# Side-chain replacements in a nanobody against a Tat pathway signal sequence domain protein

The target was a Tat pathway signal sequence domain protein from a Rhodobiaceae bacterium, possibly a single domain of it.

Target sequence: MTRAYAFSQRLLRSCCVWLALAGVQNSASAGERQLAIELNAAQAVETGCRVSFLIRNAMESEIGAAVFEVAVIGKDGRVSALIRLDFGRLPKNKSRVRQFDLAGKGCGDVGRILLNDVAECSGDGLTPDVCLDALAVSARGDIAFDL

Starting nanobody, numbered sequentially along the chain: EVQLLESGGGLVQAGDSLRLSCAASGRTVSINLVGWFRQAPGKEREFVAAINWSGGSTYYADSVKGRFTISRDNAKNTVYLQMNSLKPEDTAIYYCAASSYLTLRGPPPENKYDYWGQGTQVTVSS

The predicted pose of the binder on its target:
């Protein structure tokens, strides 16, 4: 009785809270399977711009081969490269750091890295589209990293 | 897409030098690395050398180290393979290939080269 009334009496606020929690539950079912990639660092090196990605595979299975197509976009807004970053094998529930040297004069001209597509994502129940839908990307520092 | 055009092949004598060229055209923003492969009659195609498109990193098969040099002319979108001290066993069709892959170590494996030229014959007589 009181459980039903507390639920009913807070219907307007509980509906908003439940819609937010139900939205969180619906997002949580999508967010429970997550492939998180953070552009963690960028450092000028002799061969160009060394970018470090911190990646965590919270999908339901190991990813046997993970390859992402990225567009490297200059501060002038132009696409300077459209290349495939090979992250290799990503064990379930493990974080890894992957580094790549992007061509250029250090990092100064790099404005944005766009995760353009998932080229490979192999594993039980995994396809490029499944992995694309599960991506969560973020960045530290001055270079944007987004979808 | 990306088109690759090899040139510079021919018939030479053992000990001679030859320079192969690979001109790239089309969607070259998709190129990360250009390599050379070769295939002798009756043998599997094998890796020879590769160079990062915008960088200076180079890679060589053990059989050609010290004799072959790969380079790039940025203004011409062209990769060169300078082949010195040629031997009869260097006789093969030489293929230029381009890859969009940036791997964790070394050049990508052969099956990750997205674009291939038609090949140019190199014949080294003894």
């Amino acid at each position: 009785m009181t459980r039903a009334y507390a639920f009913s009496q807070r219907l307007l606020r509980s509906c908003c809270v439940w819609l937010a929690l139900a939205g969180v539950q619906n997002s949580a079912s999508a967010g429970e399977r997550q492939l998180a990639i953070e552009l963690n660092a960028a450092q000028a090196v002799e061969t160009g711009c060394r970018v470090s990605f911190l990646i965590r595979n919270a999908m339901e299975s190991e990813i046997g081969a993970a390859v992402f197509e990225v567009a490297v976009i200059g501060k002038d807004g132009r696409v300077s490269a459209l290349i495939r970053l090979d992250f290799g094998r990503l064990p379930k529930n493990k974080s890894r750091v992957r580094q790549f040297d992007l061509a250029g004069k250090g990092c100064g001209d790099v404005g944005r890295i766009l995760l353009n597509d998932v080229a490979e994502c192999s594993g039980d129940g995994l396809t490029p589209d499944v992995c694309l839908d599960a991506l969560a990307v973020s960045a530290r520092g001055d270079i944007a990293f987004d979808l | 897409e990306v088109q690759l055009l090899e040139s510079g092949g021919g018939l030479v004598q053992a000990g001679d030098s030859l320079r192969l060229s690979c001109a790239a055209s089309g969607r070259t923003v998709s190129i990360n690395l250009v390599g050379w492969f070769r295939q002798a009659p009756g043998k599997e195609r094998e890796f020879v050398a590769a160079i990062n498109w915008s960088g200076g990193s180079t890679y060589y098969a053990d059989s050609v180290k010290g004799r072959f040099t790969i380079s790039r002319d940025n203004a011409k979108n062209t990769v060169y393979l300078q082949m010195n001290s040629l031997k009869p066993e260097d006789t093969a069709i030489y293929y230029c290939a381009a890859s969009s892959y940036l791997t964790l170590r070394g050049p990508p494996p052969e099956n990750k080269y997205d674009y291939w030229g038609q090949g140019t014959q190199v014949t080294v007589s003894s």

All structures and binding effects reported here were computed, and none were measured.

## 1. S100R and Y101M

Following S100R and Y101M in the binder's CDR3, the target was predicted to be bound far more weakly than by the parent sequence, here the starting nanobody. In the parent, S100 formed a backbone hydrogen bond with target R84, while Y101 lay against target V67 and R84 and hydrogen-bonded to R84 and E120. The variant could not be placed reliably. Methionine lacks tyrosine's ring and hydroxyl, a plausible cost, although the replacements were not separated.

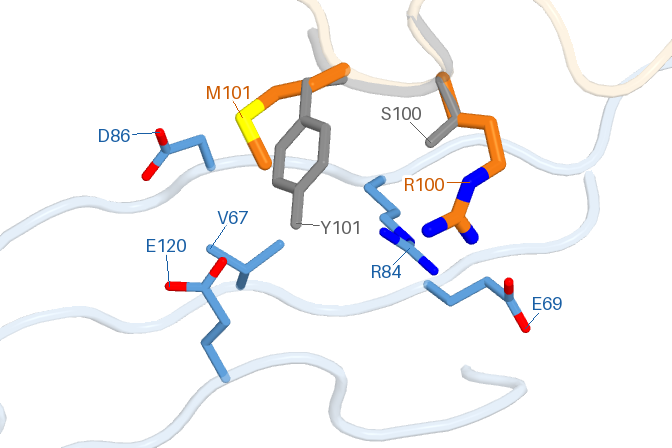
Y101M and S100R, laid onto the parent's pose near target V67, R84 and E120, with old side chains gray, new ones orange and target residues blue. Each close-up shows one of several predicted models, with close polar atoms joined by dashes; the text follows the consensus of the predictions, so the two can differ.

## 2. S100R and Y101H

With S100R and Y101H applied, predicted binding was greatly reduced. No dependable binding geometry emerged. Histidine retains a ring and can form hydrogen bonds, but it is shorter than tyrosine and may have failed to bridge target V67, R84 and E120.

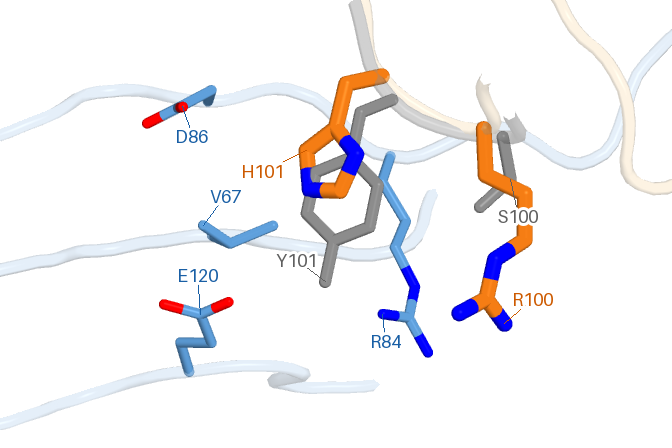
Y101H and S100R beside target V67, R84, D86 and E120.

## 3. L102F

The L102F variant was expected to bind far less tightly than the parent sequence. Binder L102, in CDR3, had paired its backbone with target R84 and D86 and rested its side chain on target L85 and F100. This replacement alone left the complex uncertain, suggesting that a bulky ring did not fit where the two backbones ran close together.

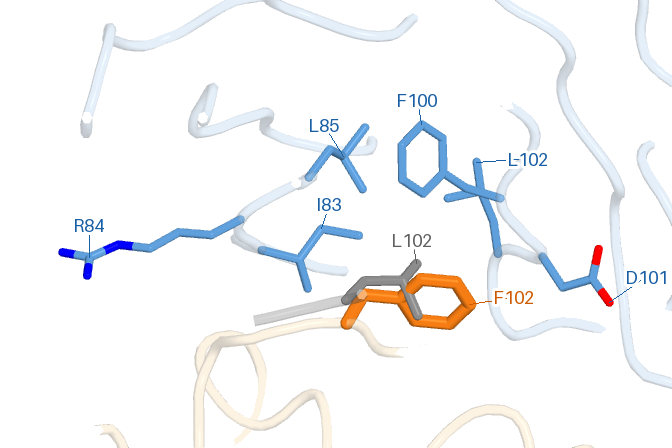
L102F among target I83, R84, L85 and F100.

## 4. S100R and Y101R

After S100R and Y101R, the binder was predicted to bind more loosely. Its position on the target was unresolved. Arginine at binder position 101 could in principle pair with target E120, but it would also replace an aromatic contact with a positive charge beside target R84.

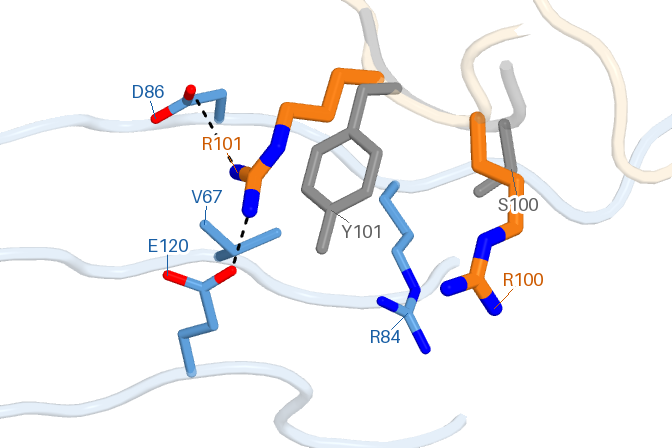
Y101R and S100R near target V67, R84, D86 and E120.

## 5. V29P and Y101I

The prediction for V29P with Y101I was a large loss in affinity. Binder V29, in CDR1, had contacted target S80 and formed a backbone hydrogen bond with target L82. The variant had no trustworthy placement. Proline constrains the backbone and lacks an amide hydrogen, while isoleucine cannot reproduce the polar contacts of Y101, so either could have been responsible.

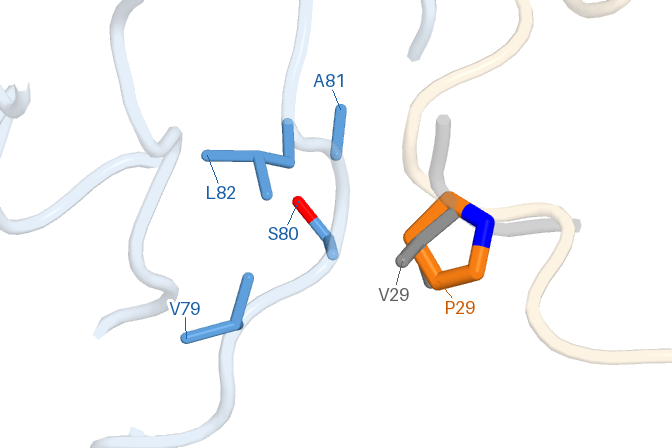
V29P, laid onto the parent's pose, beside target V79, S80, A81 and L82.

## 6. V29A and Y101W

Following V29A and Y101W, the modelled binding was weaker than that of the parent sequence. The new contacts could not be established. Alanine offers less surface to target S80, and tryptophan, although aromatic, is wider than tyrosine and lacks its hydroxyl.

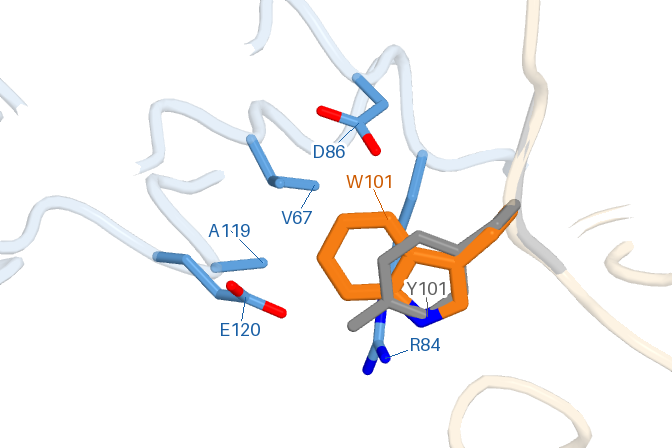
Y101W, laid onto the parent's pose, near target V67, R84 and E120.

## 7. V29F and L102G

With V29F and L102G applied, binding was predicted to be reduced. The complex was again poorly defined. Phenylalanine may have crowded CDR1 near target S80, or glycine may have loosened the CDR3 backbone that paired with target R84 and D86.

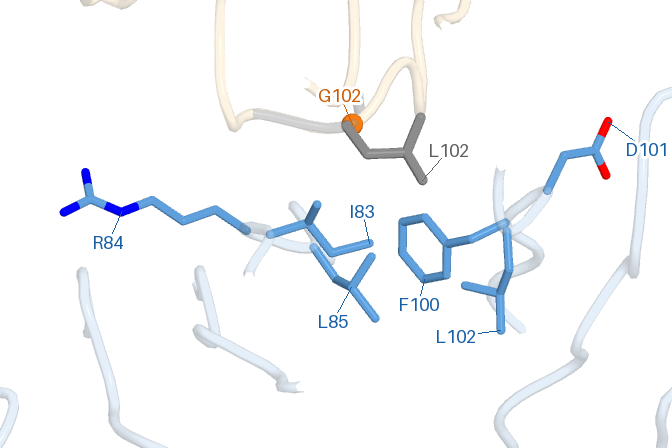
L102G near target R84, L85 and F100.

## 8. S30E and S100Y

The S30E and S100Y variant was expected to bind much less tightly than the parent sequence. Binder S30, in CDR1, had only grazed target L82, and S100 had bonded to target R84 through its backbone. With no reliable model of the new complex, the loss could not be traced to either the added charge or the added ring.

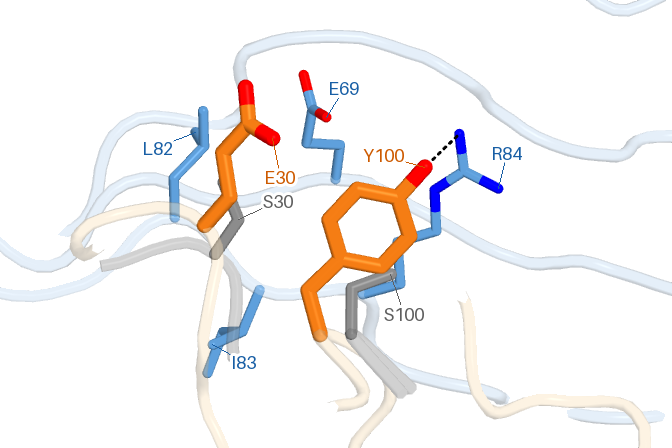
S100Y and S30E near target E69, L82, I83 and R84.

## 9. L104F

After L104F, the binder was predicted to bind more tightly. In CDR3, L104 had lain against target R98 and F100, whereas F104 lay against target F87 and R98. Binder N32 also gained a contact with target I83. A flat aromatic ring can pack against both another ring and an arginine side chain, which probably suited this patch. The variant became the parent sequence.

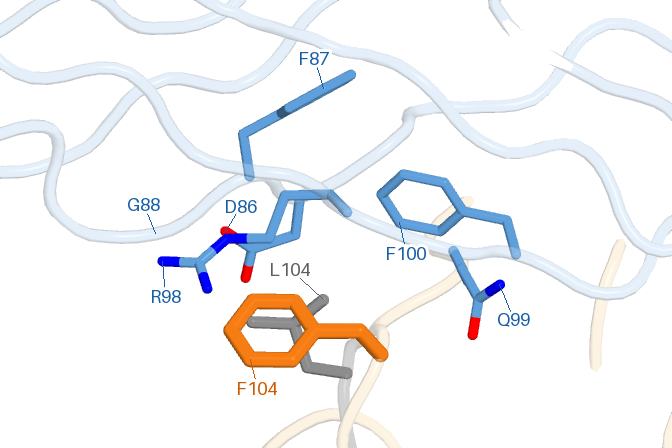
L104F beside target F87, R98 and F100.

## 10. F104I

The prediction for F104I was a loss in affinity. Isoleucine made only marginal contact with target R98 and no longer reached target F87. Together with the leucine comparison, this suggested that binder position 104 benefited from the reach and shape of a ring beyond simple hydrophobicity. F104 was retained.

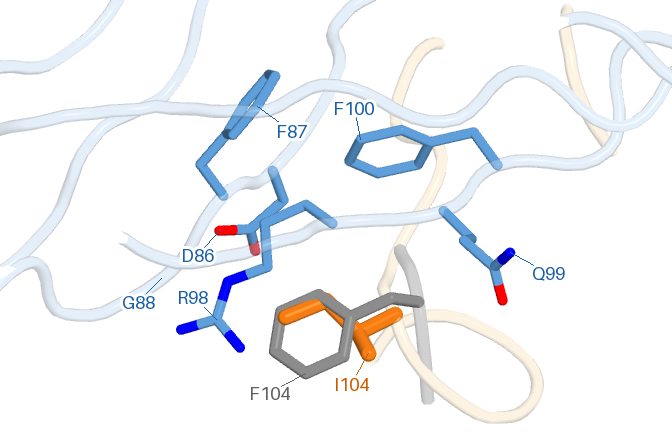
F104I near target F87, R98 and F100.

## 11. L102D and K112R

Following L102D and K112R, predicted binding to the target was stronger than that of the parent sequence. Binder D102 preserved the backbone bonds to target R84 and D86 and the contacts with target L85 and F100. Also in CDR3, K112 had formed a salt bridge with target E120, and R112 reached both E120 and D86. Binder N52 gained a contact with target A103.

Arginine's broad charged group may have served this acidic patch better, although its contribution was not isolated. Leucine was evidently not required at position 102, and both replacements were carried forward.

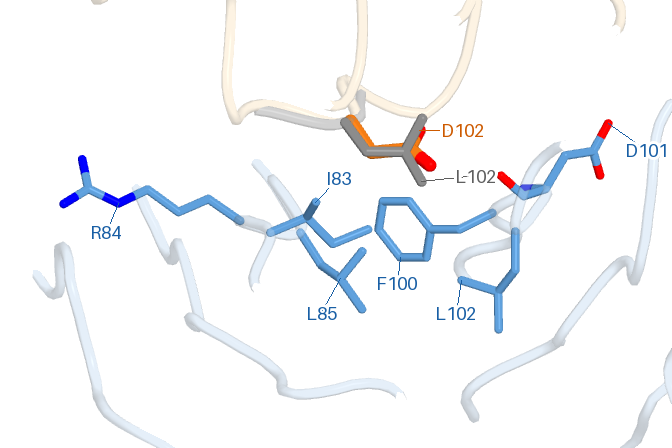
L102D among target I83, R84, L85 and F100.

## 12. Y101W and F104L

With Y101W and F104L applied, modelled binding was sharply reduced. Binder W101 still contacted target V67 and R84 and now touched D86, but tyrosine's hydrogen bond to R84 was gone. F104 had rested on target R98 and Q99 in this parent, whereas L104 moved to Q99 and F100. The contact between binder N52 and target A103 also disappeared. Both replacements removed interactions with target arginines, which may explain the size of the loss.

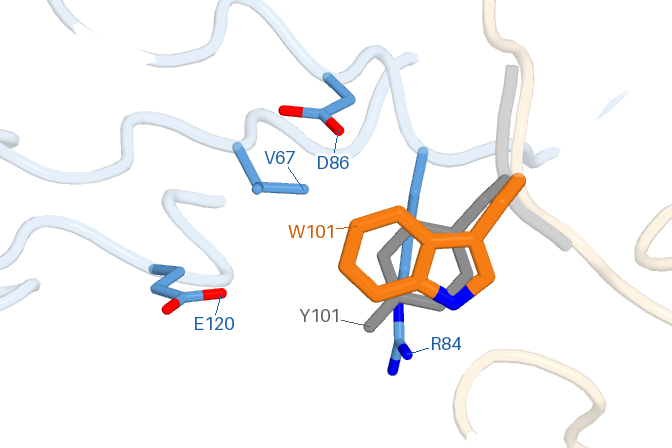
Y101W beside target V67, R84, D86 and E120.

## 13. T103D and F104L

The T103D and F104L variant was expected to bind less tightly than the parent sequence. Binder T103 had brushed target D86, and D103 held no consistent contact. L104 left target R98 and lay along Q99, F100 and D101, while binder R105 came near the like-charged R98. Loss of the ring and an unfavorable arrangement of charges were both plausible causes.

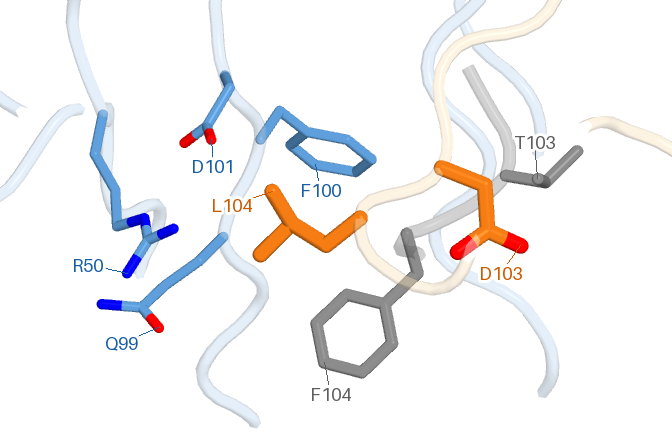
F104L and T103D near target R50, Q99, F100 and D101, with the old binder laid onto the new pose.

## 14. S100R and D102A

After S100R and D102A, the binder was expected to bind more tightly. Binder R100 kept the backbone bond to target R84 and added side-chain packing against it, despite their shared positive charge. A102 kept its backbone bonds to target R84 and D86 and still touched target F100, although it no longer contacted L85. Binder N52 lost its contact with target A103.

The gain may have come from the added packing or from removing a carboxylate from nonpolar surroundings. Because R100 was accepted here with Y101 intact, the earlier S100R losses more plausibly reflected the accompanying replacements of Y101, although the background also differed. This variant became the parent sequence.

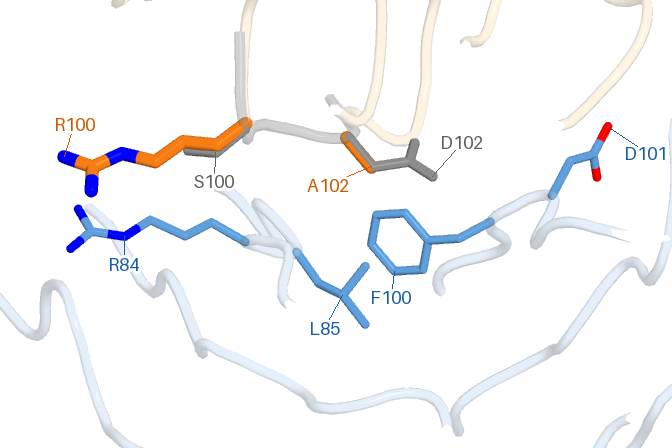
D102A and S100R beside target R84, L85, F100 and D101.

## 15. Y101E and F104Y

The prediction for Y101E with F104Y was a large loss in affinity. The binder adopted a different pose. E101 formed a salt bridge with target R84, but lost the contact with target V67 and sat near the like-charged D86. Y104 kept the packing against target F87 and R98 and added hydrogen bonds to R98 and the F87 backbone. These new polar contacts apparently did not compensate for losing the tyrosine at position 101.

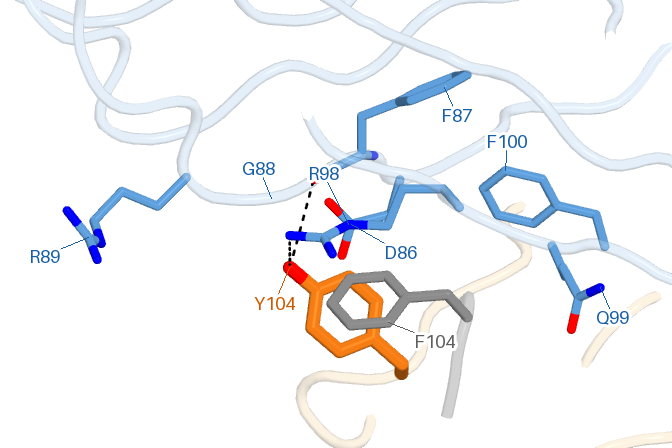
F104Y near target F87, G88, R89 and R98.

## 16. F104L and R112Y

Following F104L and R112Y, predicted binding was far weaker than that of the parent sequence. The variant could not be positioned with confidence. It lacked both the ring that had met target F87 and R98 and the charge that had paired with target E120, and either absence could have contributed.

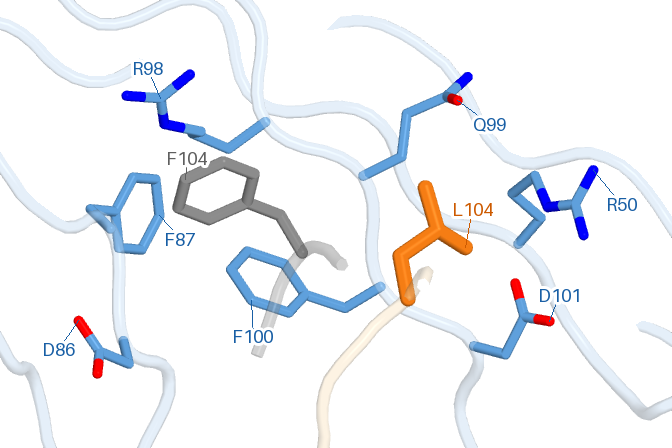
F104L, laid onto the parent's pose, near target F87, R98, Q99 and F100.

## 17. A102P and F104Y

With A102P and F104Y applied, computed binding was greatly reduced. Binder P102 touched target I83, L85 and F100 but lost the backbone bonds to R84 and D86. The pose shifted, and Y104 left target F87 and R98 for Q99. Binder Y101 gained contact with target D86 but lost its hydrogen bond to R84, and binder V29 and S54 parted from target S80 and A103, respectively. Proline cannot donate a backbone hydrogen bond, so disrupted backbone pairing was the likeliest explanation.

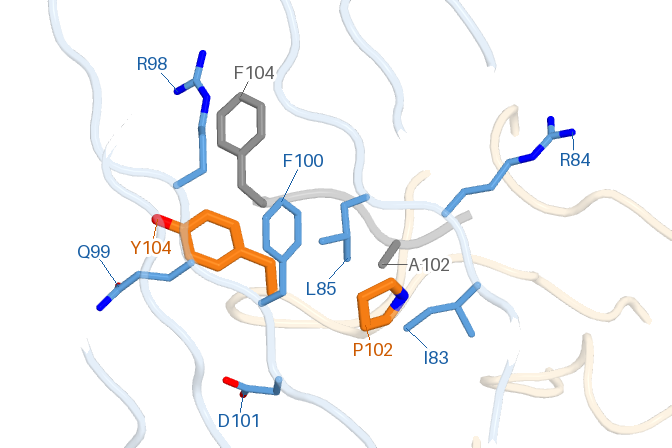
A102P and F104Y near target R84, L85, R98, Q99 and F100.

## 18. S30K and F104Y

The S30K and F104Y variant was expected to bind about as well as the parent sequence. Binder K30, like serine, only skimmed target L82 and I83, and Y104 occupied the same site as phenylalanine against target F87 and R98. Tyrosine thus appeared tolerable at position 104, pointing to its partner replacements in the two earlier losses. Neither replacement was carried forward.

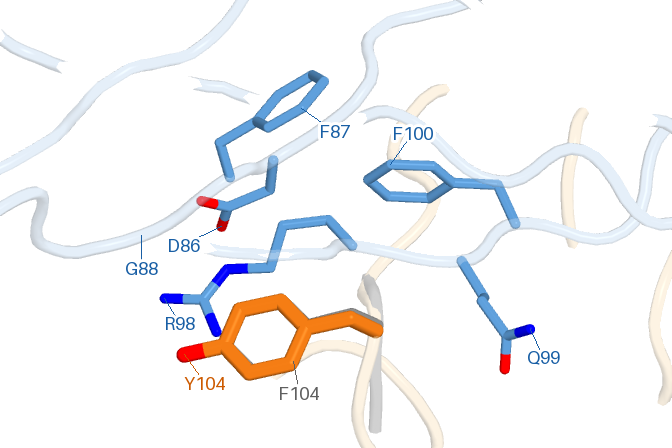
F104Y beside target F87, G88 and R98.

## Final design and target preferences

The best design was variant 14, which differed from the starting nanobody by S100R, L102A, L104F and K112R. It was predicted to bind far better than the start, with a confidently modelled interface.

Final sequence: EVQLLESGGGLVQAGDSLRLSCAASGRTVSINLVGWFRQAPGKEREFVAAINWSGGSTYYADSVKGRFTISRDNAKNTVYLQMNSLKPEDTAIYYCAASRYATFRGPPPENRYDYWGQGTQVTVSS

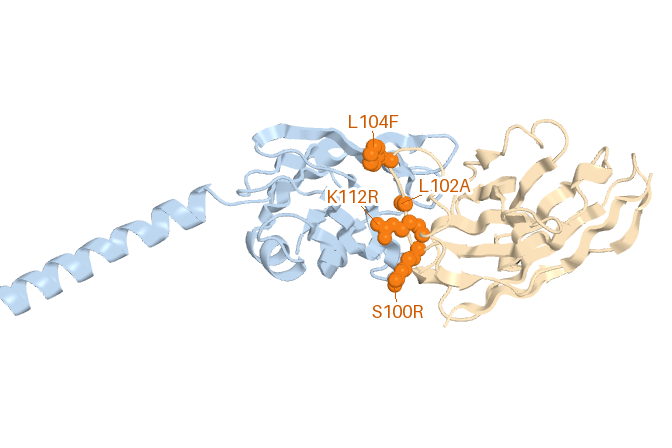
The whole final complex, with the target pale blue, the binder pale orange and the side chains that differ from the start as orange spheres.

The predictions favored a CDR3 that paired its backbone with the target strand at R84 and D86 through binder positions 100 and 102. Arginine was accepted at position 100. Position 102 accepted alanine, aspartate or leucine, whereas phenylalanine alone, and proline or glycine in combination, fared poorly. Tyrosine was favored at binder position 101, against target V67 and R84. Every variant that replaced it lost predicted affinity, although each carried a second replacement.

Binder position 104 favored an aromatic ring against target F87 and R98, with phenylalanine outperforming leucine and isoleucine and tyrosine apparently comparable. At position 112, the models favored a positive side chain facing target E120. Outside CDR3, binder V29 paired with the backbone of target L82 and was best left unchanged on the limited evidence, while binder N32, S54 and S57 contacted target I83, A103 and T47, respectively. Overall, the predictions argued against disturbing the backbone pairing, crowding position 102, or giving up the rings at 101 and 104 or the charge at 112.